Mutating a nanobody against a Micromonospora DJ-1/PfpI family protein

The surface covered by this nanobody lay near the amino-terminal end of its target, a DJ-1/PfpI family protein from Micromonospora. Built mostly from strands and loops, it offered a small cluster of valines, an arginine, several acidic side chains and exposed backbone available for hydrogen bonding.

Target sequence: MRATGRSDTVLFVVYDGVRLLDVTGPLEVFTVANEHGGTYRPVLASPDGRDVVSSAGVRLGADVALSEVTGPVGTLVVPGAPDWQATAADRPLLDQIRRLAAGRQQQRVREAGEAERDDRPGGQAERGQRFPQALGSGHAR

Starting nanobody: QVQLVESGGGLVQVGGSLRLSCVVSGSISSSRSMGWYRQAPGKRREMVADIFRKGRTFYAGSVKGRFTISRDNAKKTSYLQMNNVKPEDTGVYYCRLIFGGEYWGQGTQVTVSS

Predicted starting complex, target first:
């Protein structure tokens, strides 16, 4: 089935100075989910498509440039950085993040929002660091 | 301005092999991520395989282990090697650029004879 939103895609926004654990933690969760029957497609995207260096000095490969991602994605992960003030001042990066987040919201509205009862725990874009509960509980033992 | 041309389709016997090619032309980066999709009669178009510009691949479960996607960035070409084909592999195969708009080829027919 071809979905407009490509619901299996998990897009990680990576950039120079990103906190490594904010990328690798959620990435590992989706990787393990795939080992147990998941069909997630983890994709790392950097502003210009070049590899980035995390704040810990580890190089992270980018699969695509952010500008190349024009449709909605299933999950958007926005990792943080130790120097969050420099990140917050990076207007081109923030504009791309806002664009991608708006596309996800429009896709959800179109697909019917039956999950509105869970809106109190907060937004999804700022929670890229949280471990999805269903995936974590399935691995407890 | 950007064109994708598939080739290599045709008639193949059950259990046989076929290699599809997709060449991208026009004013576009040679390292774009590419994919193959297919549409069987009466069904929706479905993803078959994707290959990202640095070589990472994803496959539909129905073709994993039988099909292999590859690319030659210098030639702006994606390949789909189809092995051990089955009747359900019959359909029109389309290549596309992924993550970047609606760039599709015209399609190439693959027919698996039983």
């Amino acid at each position: 089935m071809r979905a407009t939103g490509r619901s299996d895609t998990v897009l990680f926004v990576v950039y120079d100075g990103v906190r490594l654990l904010d990328v690798t933690g959620p990435l590992e969760v989706f990787t393990v989910a795939n080992e147990h029957g998941g069909t997630y497609r983890p994709v790392l995207a950097s502003p210009d498509g070049r590899d980035v260096v995390s704040s810990a000095g580890v190089r992270l490969g980018a699969d695509v440039a952010l500008s190349e991602v024009t449709g909605p994605v299933g999950t958007l992960v926005v990792p943080g950085a130790p120097d969050w003030q420099a990140t917050a001042a990076d207007r081109p990066l923030l504009d791309q993040i806002r664009r991608l987040a708006a596309g996800r919201q429009q896709q959800r509205v179109r697909e019917a929002g039956e999950a509105e009862r869970d809106d109190r725990p907060g937004g999804q874009a700022e929670r890229g660091q949280r471990f999805p509960q269903a995936l974590g509980s399935g691995h407890a033992r | 301005q950007v064109q994708l041309v598939e080739s290599g389709g045709g008639l193949v016997q059950v259990g046989g092999s076929l290699r599809l090619s997709c060449v991208v032309s026009g004013s576009i980066s040679s390292s774009r991520s590419m994919g193959w999709y297919r549409q069987a009669p009466g069904k929706r178009r479905e993803m078959v395989a994707d290959i990202f510009r640095k070589g990472r691949t994803f496959y539909a479960g129905s073709v994993k282990g039988r099909f292999t996607i590859s690319r030659d960035n210098a030639k702006k070409t994606s390949y789909l090697q189809m092995n051990n084909v089955k009747p359900e592999d019959t359909g029109v195969y389309y290549c596309r650029l992924i993550f970047g708009g609606e760039y599709w080829g015209q399609g190439t027919q693959v027919t698996v004879s039983s």

All structures and effects on binding came from computational prediction, and none was measured. Residues were numbered sequentially along each chain, without an antibody numbering scheme.

In the starting model, the binder's CDR2 loop supplied the salt bridges: its D50 paired with target R41, while its R53, K54 and R56 paired with target E68, D51 and D63, respectively. Binder F52 and F58 lay against the strand carrying target R41. From CDR3, binder F99 reached the valine cluster of target V43, V64 and V69. Each mutant was made from the current lead, initially this starting design, and compared with it.

Mutant 1. G101Y put a large aromatic side chain on a CDR3 glycine whose backbone had hydrogen-bonded to target T70. The ranking was essentially unchanged, and the mutation was not kept. The tyrosine only grazed target T70 and G71, and the hydrogen bond was gone, suggesting that neither that bond nor the added ring mattered much.

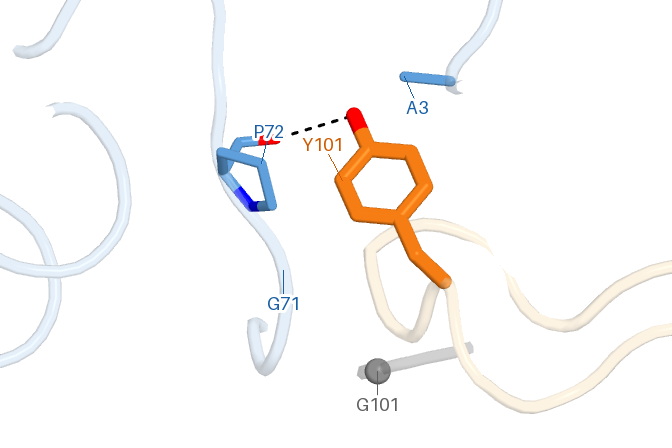
G101Y near target A3, G71 and P72, with the old binder laid onto the new pose, the old residue in gray, the new one in orange and target residues in blue. In every panel, a dashed line is a polar contact in that particular model; the description keeps to bonds found in a majority of the models.

Mutant 2. R56Y replaced the CDR2 arginine that formed a salt bridge with target D63 and a hydrogen bond to the backbone of target P42. The predicted effect was strongly negative. The mutant could not be placed reliably on the target. Tyrosine lacks arginine's positive charge and flexible reach, so it probably could not maintain those interactions.

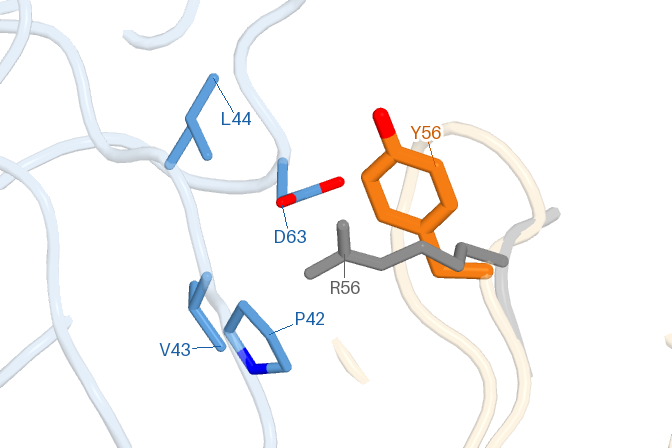
R56Y laid onto the earlier design's pose, beside target P42, V43, L44 and D63.

Mutant 3. E102M exchanged a CDR3 glutamate, which had no persistent contact with the target, for an uncharged methionine. This mutant ranked lower than the current lead. Its pose was uncertain, and with no direct interaction to lose, the contacts did not explain the decline.

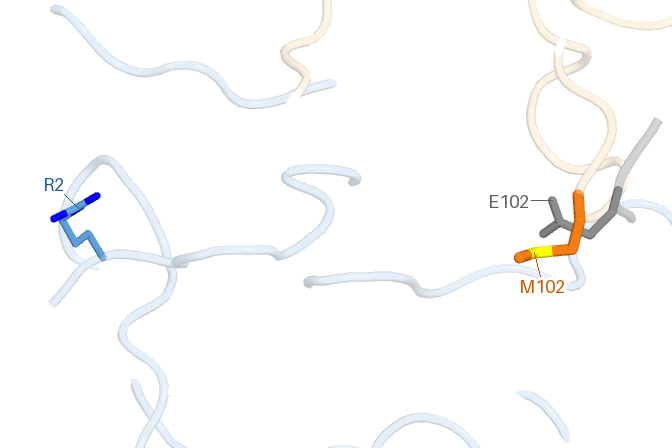
E102M in the binder, shown with target R2.

Mutant 4. F52L substituted leucine for the CDR2 phenylalanine that rested against target R41, V43 and D63. The mutant was superior by the score and became the current lead. Leucine still touched target V43 and D63 but no longer R41. Elsewhere, binder K54 gained a hydrogen bond to the backbone of target G49, and binder F99 lost contact with target T9. A smaller hydrophobic side chain may have let CDR2 settle more comfortably while preserving the useful packing.

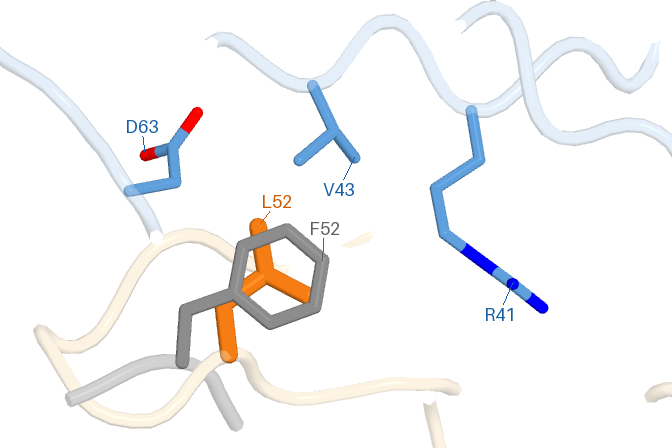
F52L among target R41, V43 and D63.

Mutant 5. F58Y added a hydroxyl to the CDR2 ring that lay against target R41 and P42. It ranked far lower than the current lead. No dependable pose emerged, so the cause was uncertain, but the site may have lacked room or a hydrogen-bonding partner for a polar tip. Even a conservative substitution could evidently have a large predicted effect.

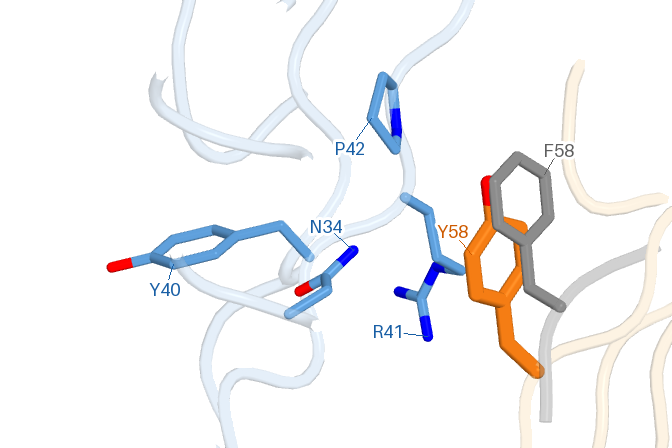
F58Y with target N34, Y40, R41 and P42.

Mutant 6. G100Y replaced a CDR3 glycine that, in the current lead, only brushed target E68 and T70. The predicted effect was neutral, and glycine was retained. The tyrosine leaned on target T70, while binder F99 regained contact with target T9 and formed a backbone hydrogen bond with target G71. The position appeared to tolerate bulk, but additional contacts did not automatically make a better design.

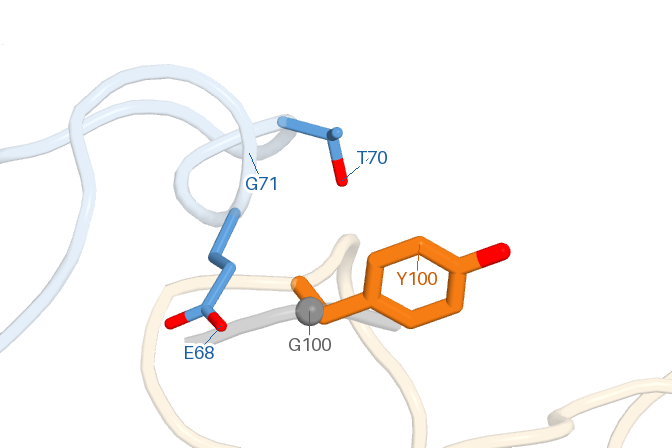
G100Y beside target E68, T70 and G71.

Mutant 7. F99R introduced a positive charge in place of the CDR3 phenylalanine that sat on target V43, V64 and V69. By the score, the result was far inferior. The prediction gave no trustworthy arrangement of the complex. Valines cannot compensate a charged group for the water it sheds on burial, which probably outweighed any attraction to nearby target E68.

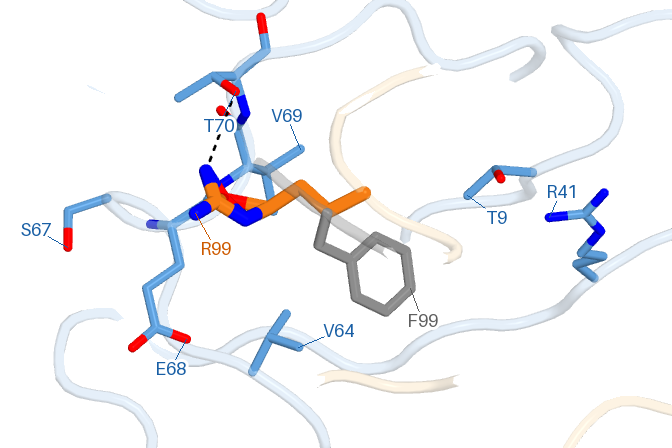
F99R with surrounding target residues, including T9, R41, V64, E68 and V69.

Mutant 8. R56D reversed the charge of the binder arginine that lay against target D63, paired with its carboxylate and hydrogen-bonded to the backbone of target P42. The mutant ranked far lower, and its placement was unreliable. Aspartate would be expected to repel target D63 and could not donate the same hydrogen bond. Together with R56Y, this pointed to a need for a long, positively charged donor.

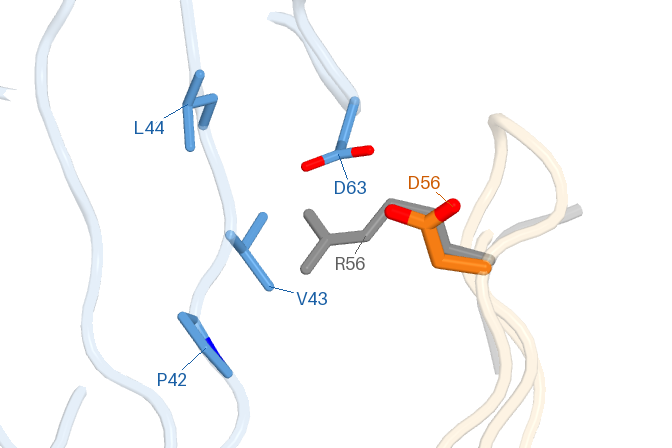
R56D superimposed on the earlier design's pose, near target P42, V43, L44 and D63.

Mutant 9. F58D placed a short acidic side chain where the binder's phenylalanine had covered target R41 and P42. The predicted effect was negative. Aspartate made only glancing contact with target R41 and formed no salt bridge, although binder F99 picked up contact with target T9 and a backbone hydrogen bond with target G71. A nearby opposite charge apparently could not replace the ring's broad packing surface.

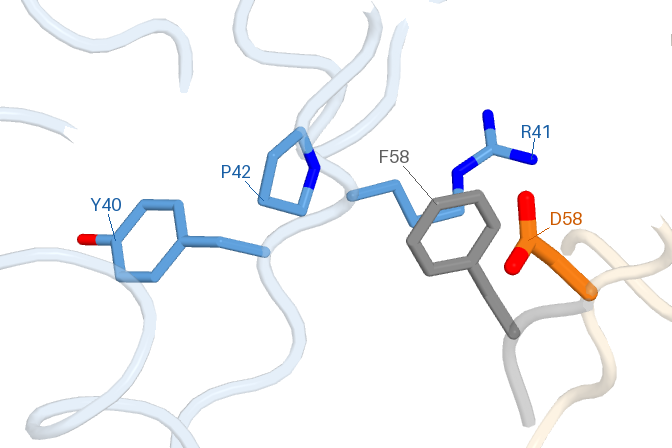
F58D next to target Y40, R41 and P42.

Mutant 10. F99Y added a hydroxyl to the binder ring that contacted target V43, V64 and V69. This mutant was inferior by the score. Tyrosine touched target T9 and V43 but gave up V64 and V69, while binder M47 and F58 gained contacts with target R41 and V43, respectively. The longer, more polar side chain seemed to fit the valine cluster less well.

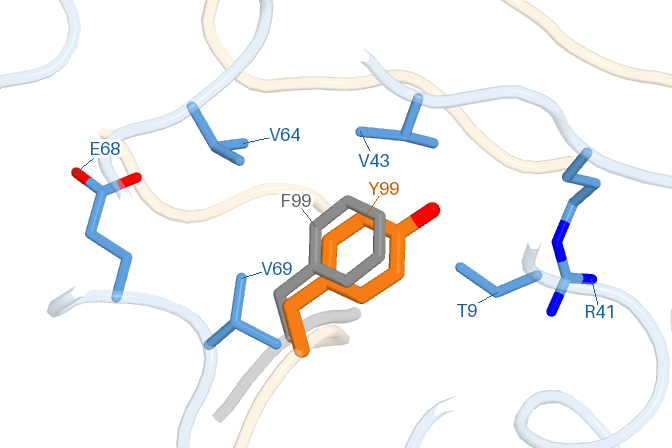
F99Y with target residues including T9, V43, V64 and V69.

Mutant 11. F58Q put a neutral, flexible amide in place of the binder ring resting on target R41 and P42. The ranking fell far below that of the current lead. Yet glutamine lay against target R41 and hydrogen-bonded to the backbone of target P42, and binder M47 also reached target R41. These contacts did not explain so large a drop, though the replacements at binder position 58 were all consistent with a preference for a nonpolar ring.

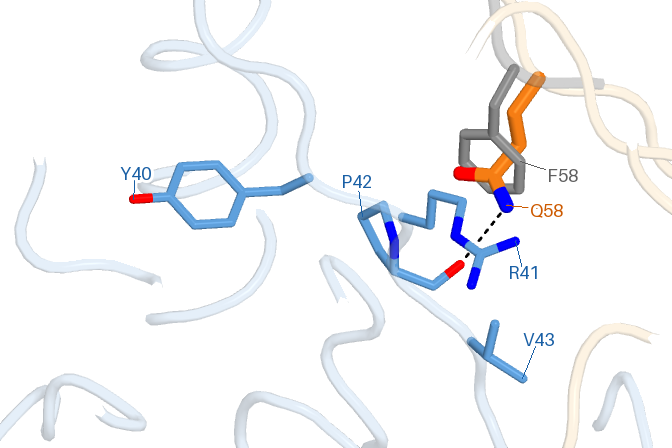
F58Q alongside target Y40, R41, P42 and V43.

Mutant 12. F99H swapped the binder phenylalanine on target V43, V64 and V69 for a smaller, polar ring. It had a large negative predicted effect. No well-defined pose was obtained. Histidine's ring nitrogens favor hydrogen-bonding partners that valine side chains cannot supply, so aromatic character alone was probably insufficient.

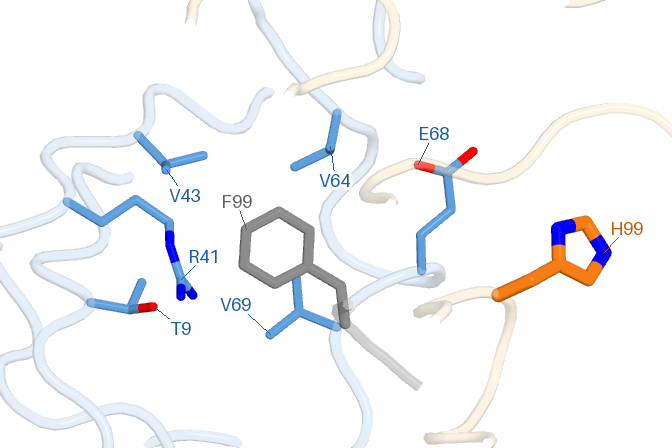
F99H laid onto the earlier design's pose, with target residues including V43, V64 and V69.

Mutant 13. L52P replaced the CDR2 leucine that touched target V43 and D63 with proline. The mutant ranked far lower, and leucine stayed. Its position on the target was left unresolved. Proline restricts the backbone and lacks an amide hydrogen, so it may have distorted CDR2 as well as removing leucine's reach.

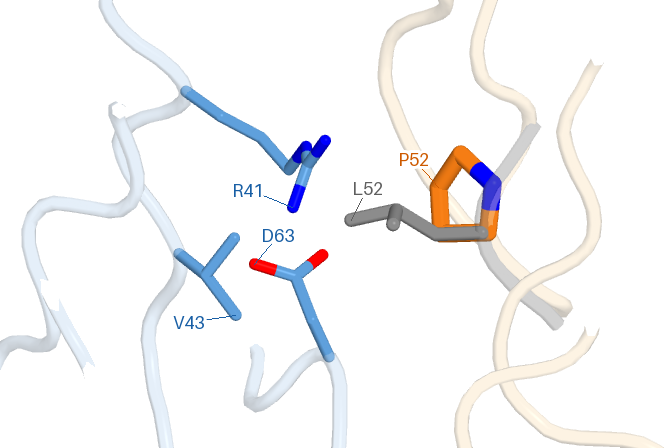
L52P overlaid on the earlier design's pose, near target R41, V43 and D63.

Mutant 14. F99L installed a branched aliphatic side chain where the binder's ring had met target V43, V64 and V69. The predicted effect was strongly positive, and this mutant, which also carried F52L, became the current lead. Leucine nestled against target V43 and V64, and its backbone hydrogen-bonded to the backbones of target T70 and G71. Binder K54 also gained contact with target D63. Unlike arginine, tyrosine or histidine, leucine was both compact and wholly nonpolar, which may have satisfied the valines while letting the main chains approach each other.

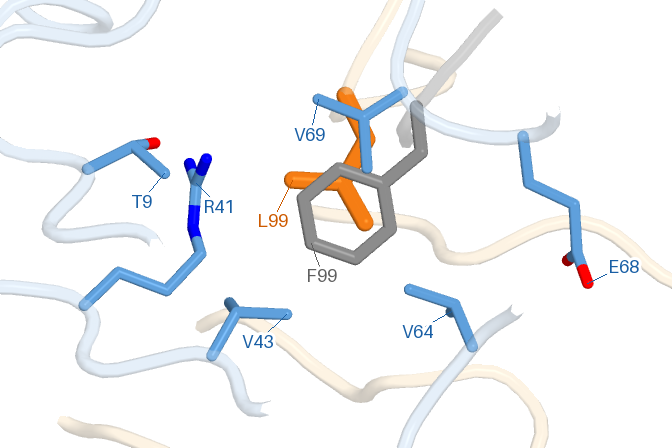
F99L amid target T9, R41, V43, V64, E68 and V69.

Mutant 15. E102D shortened the CDR3 glutamate, which now lightly touched target R2, while preserving its charge. It ranked lower and was not kept. Aspartate had no lasting target contact, and the pose shifted. Binder M47 and D50 gained packing against target T39 and R41, respectively, and the backbone of binder G101 hydrogen-bonded to target T70. Meanwhile, binder R53 and K54 lost their respective packing against target E68 and D63, and binder L99 lost its hydrogen bond to target G71. Taken with E102M, this suggested that both length and charge mattered indirectly, although the mechanism remained unclear.

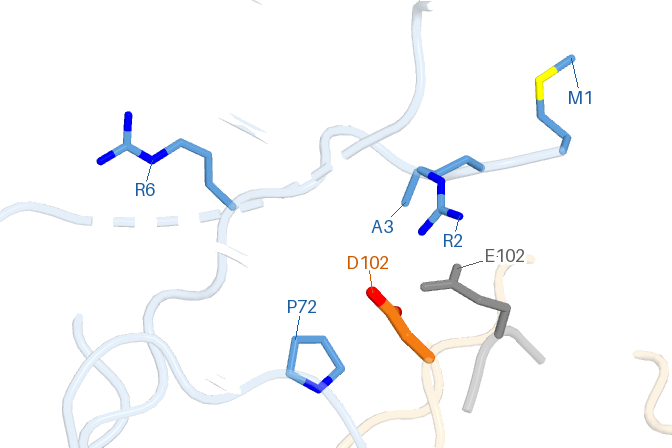
E102D with target M1, R2, A3, R6 and P72.

The best design overall carried F52L and F99L. It ranked far higher than the starting nanobody, and its interface was predicted with confidence.

Final nanobody: QVQLVESGGGLVQVGGSLRLSCVVSGSISSSRSMGWYRQAPGKRREMVADILRKGRTFYAGSVKGRFTISRDNAKKTSYLQMNNVKPEDTGVYYCRLILGGEYWGQGTQVTVSS

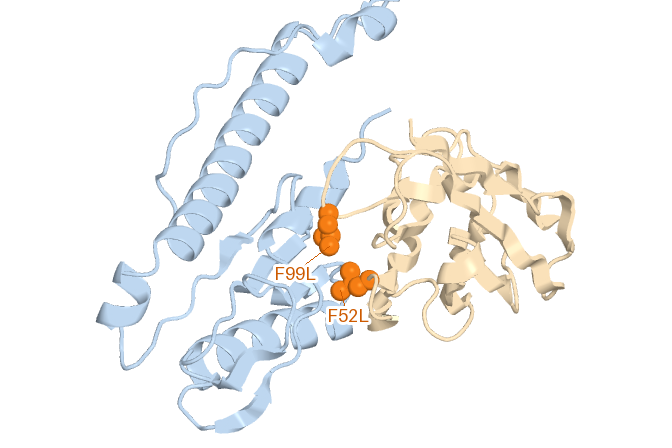
The whole final complex, with the target in pale blue, the binder in pale orange and the side chains introduced by F52L and F99L as orange spheres.

Against this target, the predictions favored compact hydrophobic packing surrounded by complementary charges. Leucine was preferred at binder position 52, against target V43 and D63, and at binder position 99, against target V43 and V64, with backbone hydrogen bonds to target T70 and G71. Binder position 58 favored phenylalanine over target R41 and P42, and binder position 56 favored arginine linking target D63 to the P42 backbone. The final model also paired binder D50 with target R41 and binder R53 with target E68, while binder K54 bonded to the backbones of target G49 and A62, though these binder positions were never varied. Tyrosine at binder position 100 or 101 offered no advantage. The changes to avoid in the binder, by these predictions, were polar or charged groups at 58 and 99, loss of the arginine at 56, proline at 52, and methionine or aspartate in place of E102.